Student: Which surface does this minibinder cover on its target, a DUF2141 domain-containing protein from Roseobacteraceae?

Target: MTRFLTLAAVLTVLSSPASAEGLRLTIDGTRNSQGNILIAVFSEAKAYETLDFWQAEAFAAVPARPGSTAHAFPELTAGPYAVVLFHDENGDEDLNFNGGRPLEGIGVSGAGSPQDEPGFAEASVAPGNTKIHVFYGG

Starting binder: MPRKIKPLPRRIELEPLPDGAYLVRFFAVYEDEEGNVHDDEFRGIFKDGKLTVDADDPYIKLRLIFSFIAYMMR

Backbone model:
Amino acid sequence: MTRFLTLAAVLTVLSSPASAEGLRLTIDGTRNSQGNILIAVFSEAKAYETLDFWQAEAFAAVPARPGSTAHAFPELTAGPYAVVLFHDENGDEDLNFNGGRPLEGIGVSGAGSPQDEPGFAEASVAPGNTKIHVFYGG
Amino acid sequence: MPRKIKPLPRRIELEPLPDGAYLVRFFAVYEDEEGNVHDDEFRGIFKDGKLTVDADDPYIKLRLIFSFIAYMMR
């Protein structure tokens, strides 16, 4: 049995079609696996910079996982995108949000520290794999 | 002329209720893919630090929740 037959096919499966087809997030730094990660994706600078979520391109609510949480937006194939996310640790309340508690964890694409507030250009990512770190303010 | 959903300024009004809660009113004006303009009001209750929104579509719920977060952070 030769490994020849599908070296190219294996590479194609691993890298080309999936990565070209959408935005994929790896979310790390959550301090626990309770609740959900609430995700918003912007494709327009003004909407991102004014936090105009009516103009956000996509949303998701995904359960927080131990270690890291993954989520894919296969329809987001163009970019650039800026991503804002929150760790909503009280998760059983089906998107109900306690104003004080749900802001305990925040992630933004392009942010490398809890003090970073990147503008749209600095936050912009292309489709494919992007890692976003969750920071907690206190 | 683009037929995109027209951005709505975040207009959120809080109305006090007798039991210490607030009625939260979200005002949205947007244009759908067919060019029809919608002028919608969505509602929620904010009490004891918790927001409950009155919307069935989970996608609309998320927009309202994120908009309320932004409103409260300012």
């Amino acid at each position: 049995m030769t490994r020849f037959l599908t070296l190219a096919a294996v590479l194609t499966v691993l890298s080309s079609p999936a990565s070209a087809e959408g935005l994929r997030l790896t979310i790390d730094g959550t301090r626990n696996s309770q609740g959900n990660i609430l995700i918003a994706v912007f494709s327009e600078a003004k909407a991102y910079e004014t936090l105009d979520f009516w103009q956000a391109e996509a949303f998701a609510a995904v359960p927080a996982r131990p270690g890291s949480t993954a989520h894919a937006f296969p329809e987001l194939t163009a970019g650039p995108y800026a991503v804002v996310l929150f760790h909503d640790e009280n998760g059983d309340e089906d998107l109900n949000f306690n104003g004080g508690r749900p802001l305990e964890g925040i992630g933004v694409s392009g942010a490398g520290s809890p003090q970073d507030e990147p503008g749209f250009a600095e936050a912009s990512v292309a489709p494919g794999n992007t890692k976003i770190h969750v920071f907690y303010g206190g | 002329m683009p037929r995109k959903i027209k951005p709505l300024p975040r207009r959120i009004e809080l109305e006090p209720l007798p039991d210490g809660a607030y009625l939260v009113r979200f005002f949205a004006v947007y244009e759908d893919e067919e060019g029809n303009v919608h002028d919608d009001e969505f509602r929620g209750i904010f009490k004891d630090g918790k927001l409950t929104v009155d919307a069935d579509d989970p996608y609309i719920k998320l927009r309202l929740i994120f908009s309320f977060i932004a409103y409260m952070m300012r």

Tutor: It covers a largely hydrophobic patch of strands, including target Leu38, Phe59 and Phe86, bordered by a helical stretch carrying Phe53 and Trp54 and a loop carrying Leu95. All structures here, and all judgments of whether binding rises, falls or holds, are computed rather than measured. Each variant is compared with the parent sequence, the best binder so far.

Student: What happens with Phe66 to Met and Ile69 to Val, in the binder's helix?

Tutor: Predicted binding is reduced. Phe66 nestles among target Leu38, Ile39, Ala40, Phe53, Phe59 and Phe86, while Ile69 touches Phe86. The variant cannot be placed reliably. Both substitutions remove hydrophobic bulk, so either could be responsible.

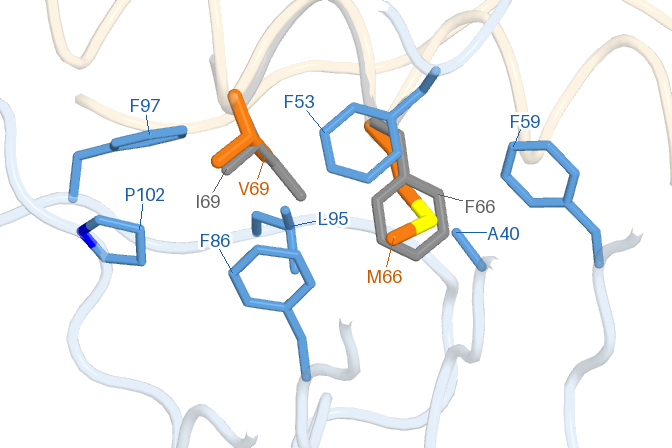
Phe66 to Met and Ile69 to Val near target Phe53, Phe59 and Phe86, with old side chains gray, new ones orange and target residues blue. Throughout, dashed lines are the polar contacts of just the one model drawn; a bond that most other predictions lack is treated as absent in the text.

Student: And Lys4 to Arg, in the binder's first loop?

Tutor: Predicted binding is essentially unchanged, so the parent sequence stays. Lysine only grazes target Glu44, and arginine finds no lasting partner.

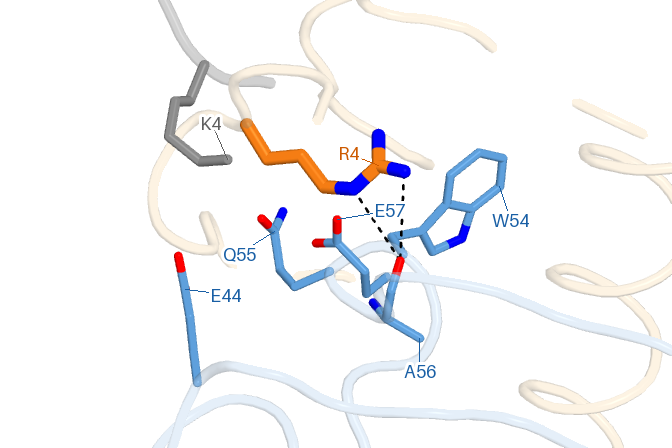
Lys4 to Arg near target Glu44 and Gln55.

Student: What about Phe66 to Trp?

Tutor: The modelled interaction gets weaker, and the binder's position becomes uncertain. Tryptophan is still aromatic, but its double ring probably fits poorly in the hollow that holds phenylalanine.

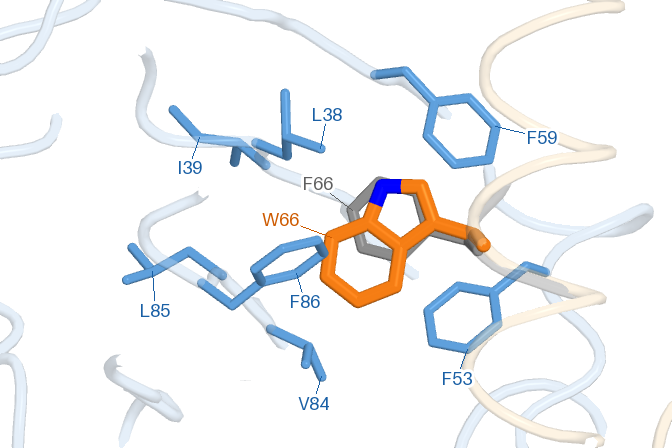
Phe66 to Trp near target Leu38, Phe53 and Phe86.

Student: Arg63 to Tyr with Ile69 to Pro, both in the helix?

Tutor: This ranks far lower. Arg63 lies against target Trp54 and Phe59 and hydrogen-bonds to the backbone of Phe53, Trp54 and Ala56. No dependable placement emerges for the variant. Tyrosine is unlikely to reproduce those bonds, and proline may also distort the helix.

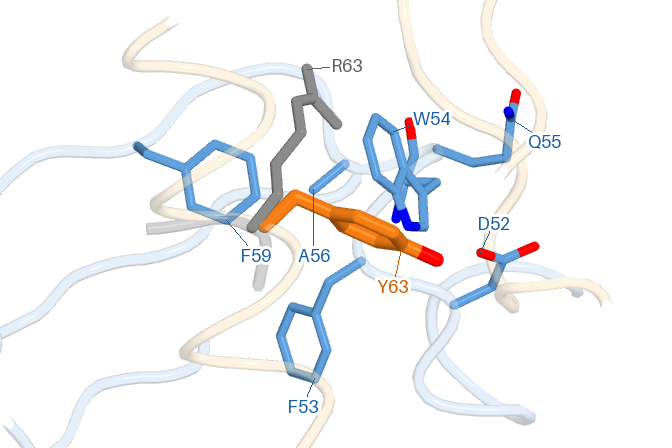
Arg63 to Tyr, overlaid on the parent's pose, near target Trp54 and Ala56.

Student: How about Phe42 to Thr with Arg63 to Phe?

Tutor: Predicted binding falls sharply, leaving no trustworthy arrangement. Phe42, on a binder strand, leans against target Trp54. Threonine offers less surface there, and a phenylalanine side chain cannot donate Arg63's hydrogen bonds. Both losses may contribute.

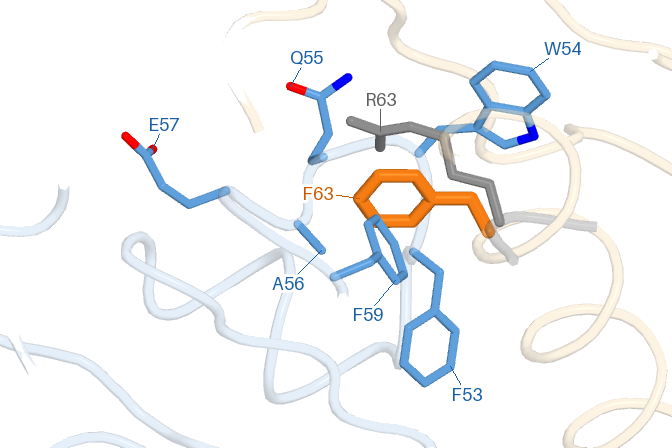
Arg63 to Phe, overlaid on the parent's pose, near target Trp54 and Phe59.

Student: Met1 to Leu at the terminus, with Lys50 to Arg on a strand?

Tutor: Predicted binding is improved, and this becomes the parent sequence. Neither old residue holds a steady contact, nor does Leu1, but Arg50 reaches target Asp94, in an acidic loop that should suit its charge. Elsewhere, binder Leu62 and Phe66 add hydrophobic contacts, while Arg74 loses its hydrogen bond to target Thr50. Arg50 is a plausible cause, though untested alone.

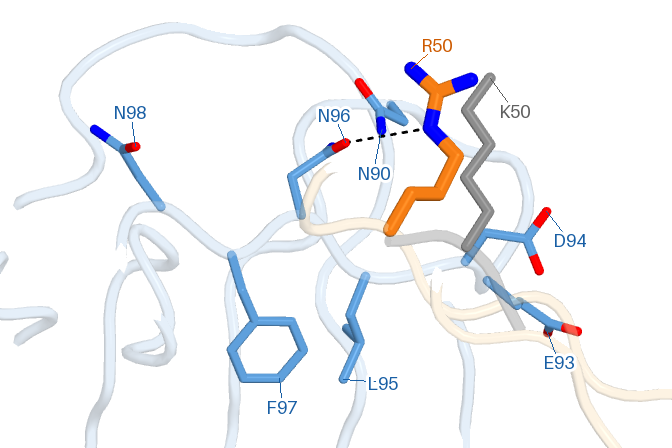
Lys50 to Arg near target Glu93, Asp94 and Asn96.

Student: Pro2 to Ser with Phe66 to Tyr?

Tutor: That variant is predicted to bind much worse, and its placement is unreliable. Pro2, in the first loop, has no regular partner, so suspicion falls on tyrosine bringing a hydroxyl into the nonpolar hollow.

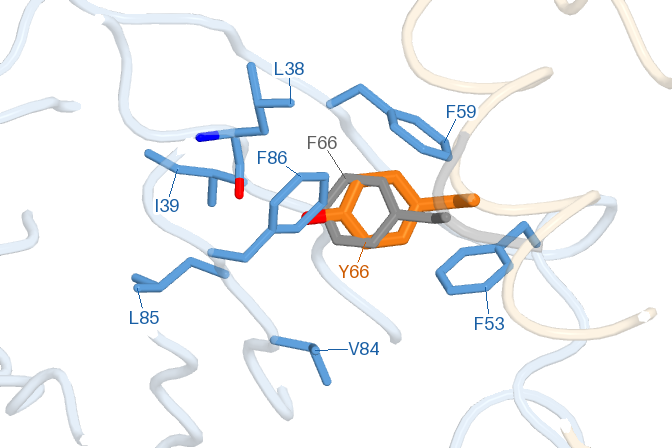
Phe66 to Tyr near target Leu38, Val84 and Phe86.

Student: Phe66 to Asn alone?

Tutor: The modelled interaction gets far weaker, with no convincing fit. A small polar amide presumably cannot replace the ring among the target's hydrophobic side chains.

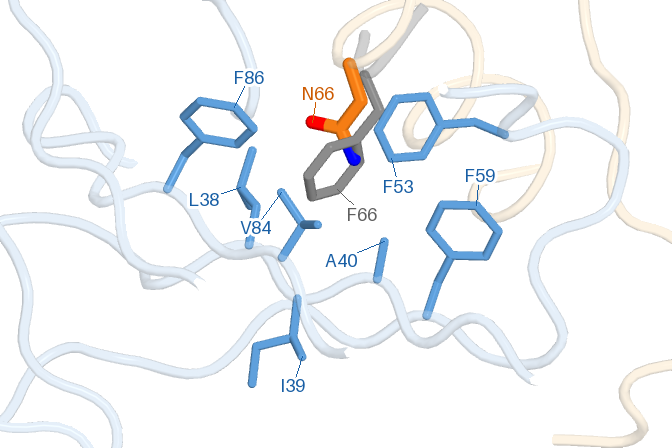
Asn replacing Phe66, overlaid on the parent's pose, near target Phe53 and Phe59.

Student: Arg63 to Phe again, now with Ile69 to Met?

Tutor: It ranks far lower and cannot be positioned with confidence. Arg63's bonds to the backbone of target Phe53 and Trp54 are impossible for phenylalanine, and methionine may fit differently from Ile69 against target Phe86 and Leu95. Their effects cannot be separated.

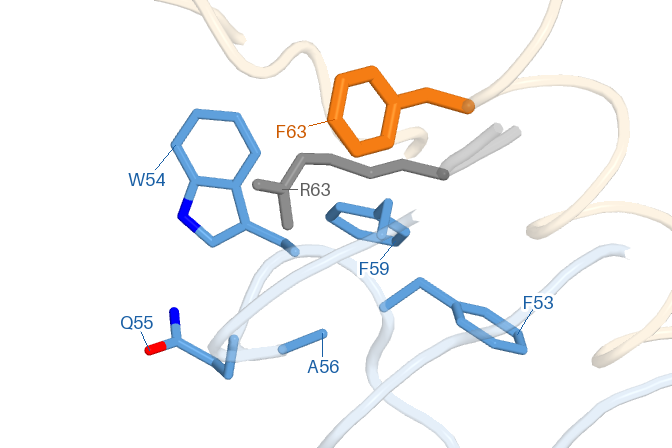
Arg63 to Phe near target Phe53, Trp54 and Phe59.

Student: Arg10 to Met with Phe66 to Ser?

Tutor: Predicted binding is greatly reduced, and the geometry is unresolved. Arg10, on the first strand, touches target Trp54 and forms a salt bridge with Asp52. Methionine lacks that charge, while serine probably leaves the hydrophobic hollow largely empty.

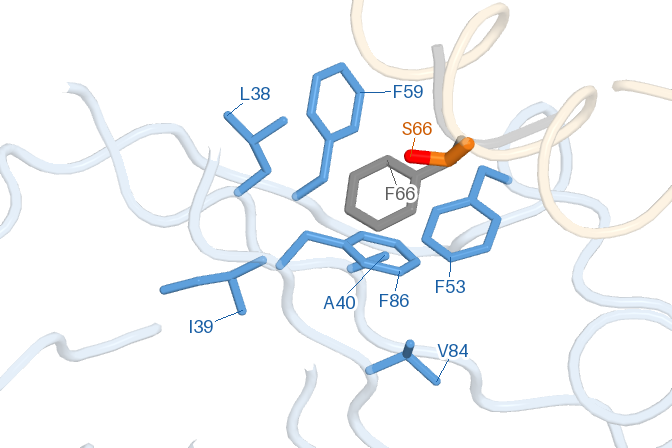
Phe66 to Ser near target Leu38, Phe53 and Phe86.

Student: What does Ile60 to Leu do in the helix?

Tutor: It ranks higher and is carried forward. Both side chains rest against target Trp54, and binder Phe66 loses touch with target Val84, so the contacts don't explain the gain. Leucine's greater preference for helices might.

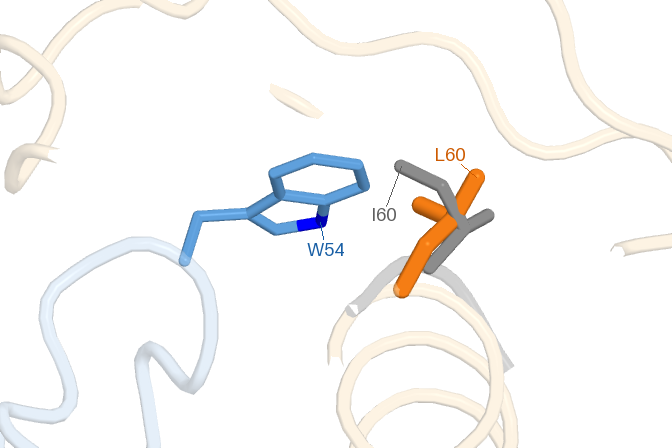
Ile60 to Leu beside target Trp54.

Student: Pro9 to Gly with Arg10 to Phe, on the first strand?

Tutor: The modelled interaction gets stronger, and both are kept. Gly9 brushes target Trp54, whereas proline has no stable contact. Phe10 gives up the Asp52 salt bridge but stays against Trp54, where an aromatic ring may fit well. Nearby contacts rearrange, with binder Ser67 gaining a hydrogen bond to that tryptophan's backbone and Arg63 losing its bond to target Phe53. The salt bridge appears dispensable.

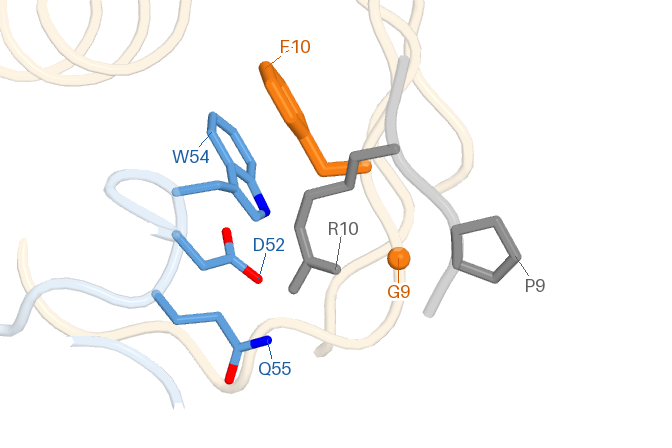
Arg10 to Phe and Pro9 to Gly near target Asp52 and Trp54.

Student: Val29 to Glu on the second strand, with Tyr59 to Asp in the helix?

Tutor: This pair is predicted to bind better and joins the parent sequence. Valine only skims target Trp54, whereas Glu29 hydrogen-bonds to it through its own backbone; binder Leu8 gains a similar bond to target Gln55. Tyr59 contacts target Glu57, Ala58 and Phe59, but aspartate hardly reaches Phe59. The new backbone bonds may outweigh that loss.

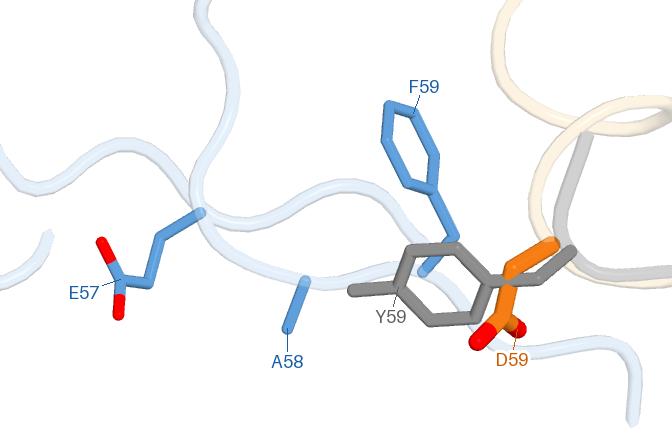
Tyr59 to Asp near target Glu57, Ala58 and Phe59.

Student: Arg50 to Glu with Phe66 to Ala?

Tutor: Predicted binding drops steeply. The binder shifts, and Ala66 retains only target Phe53 and Phe59 from the hollow. Arg50 lightly touches target Leu95 and Asn96, while Glu50 meets Asn98 and sits near the like-charged Asp92. Lost packing and repulsion probably both count.

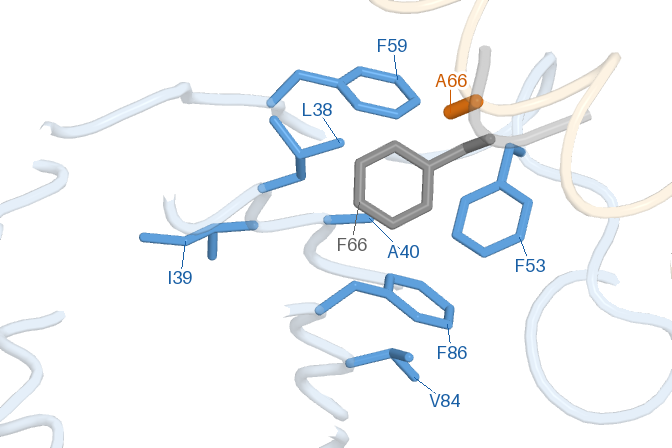
Phe66 to Ala near target Phe53, Phe59 and Phe86.

Student: Pro7 to Ile, on the first strand?

Tutor: This ranks much lower. Proline touches target Trp54 and Gln55, isoleucine only Trp54. Despite new contacts elsewhere, the backbone hydrogen bonds from binder Leu8 and Glu29 disappear, suggesting that proline's rigid ring holds this region in register.

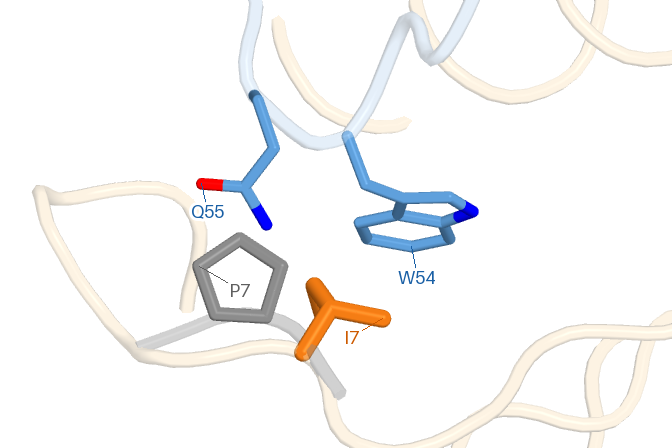
Pro7 to Ile near target Trp54 and Gln55, with the parent overlaid on the new pose.

Student: Ile5 to Phe, in the first loop?

Tutor: Predicted binding is improved, and Phe5 is retained. Both residues contact target Trp54, but a flat ring may cover it more fully.

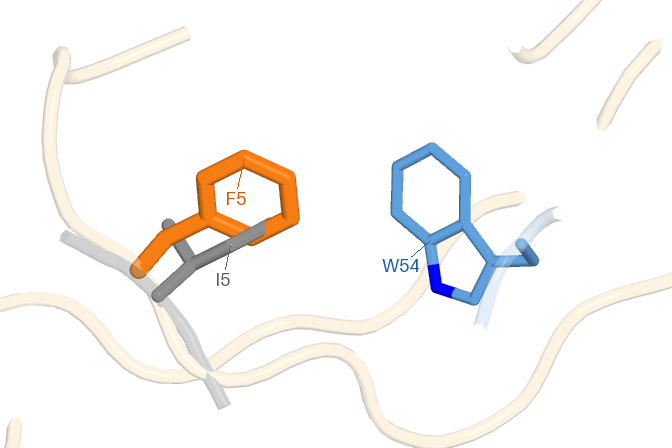
Ile5 to Phe beside target Trp54.

Student: Tyr30 to Asp with Leu51 to Ala, both on strands?

Tutor: The modelled interaction gets weaker. Asp30 trades tyrosine's packing against target Trp54 for a hydrogen bond, and binder Phe5 and Pro7 lose that tryptophan, though Phe42 and Leu60 gain it. Ala51 preserves leucine's backbone bond to target Leu95 and also touches Phe97. Disturbed packing around Trp54 is a possible cause, but neither substitution is isolated.

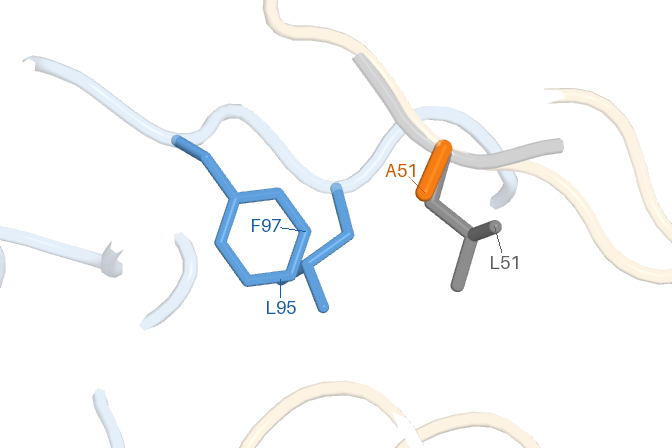
Leu51 to Ala near target Leu95 and Phe97.

Student: Which design is best overall?

Tutor: The one completed by Ile5 to Phe, which also carries Leu1, Gly9, Phe10, Glu29, Arg50, Asp59 and Leu60. It ranks far above the start, with a confidently predicted interface.

Final binder: LPRKFKPLGFRIELEPLPDGAYLVRFFAEYEDEEGNVHDDEFRGIFKDGRLTVDADDPDLKLRLIFSFIAYMMR

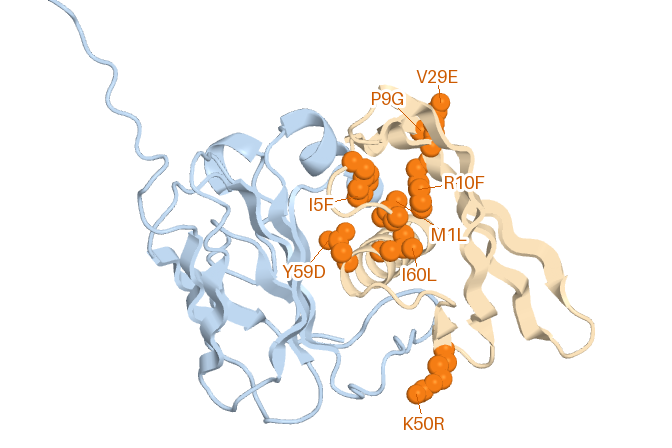
The final complex, target pale blue and binder pale orange, with substituted side chains as orange spheres.

Student: So what does this target want from a binder?

Tutor: The predictions favor phenylalanine at binder position 66, filling the hollow around target Leu38, Phe53, Phe59 and Phe86, with hydrophobic Leu62 and Ile69 alongside. They favor Arg63 bonding to the target's backbone, although it is never changed alone. Target Trp54 suits a surround of rings, from binder Phe5, Pro7, Phe10 and Tyr30, with Pro7 apparently supporting nearby backbone bonds.

Along the target's acidic loop, they favor positive charge: in the final model, binder Arg50 pairs with Asp92 and Asp94, and Lys61 with Glu93. Binder Gly49 and Leu51 bond backbone to backbone with target Phe97 and Leu95.

They argue against smaller, larger or polar side chains at binder position 66 and against isoleucine at 7. Less certainly, they disfavor aromatics at 63 and negative charge at 30 or 50.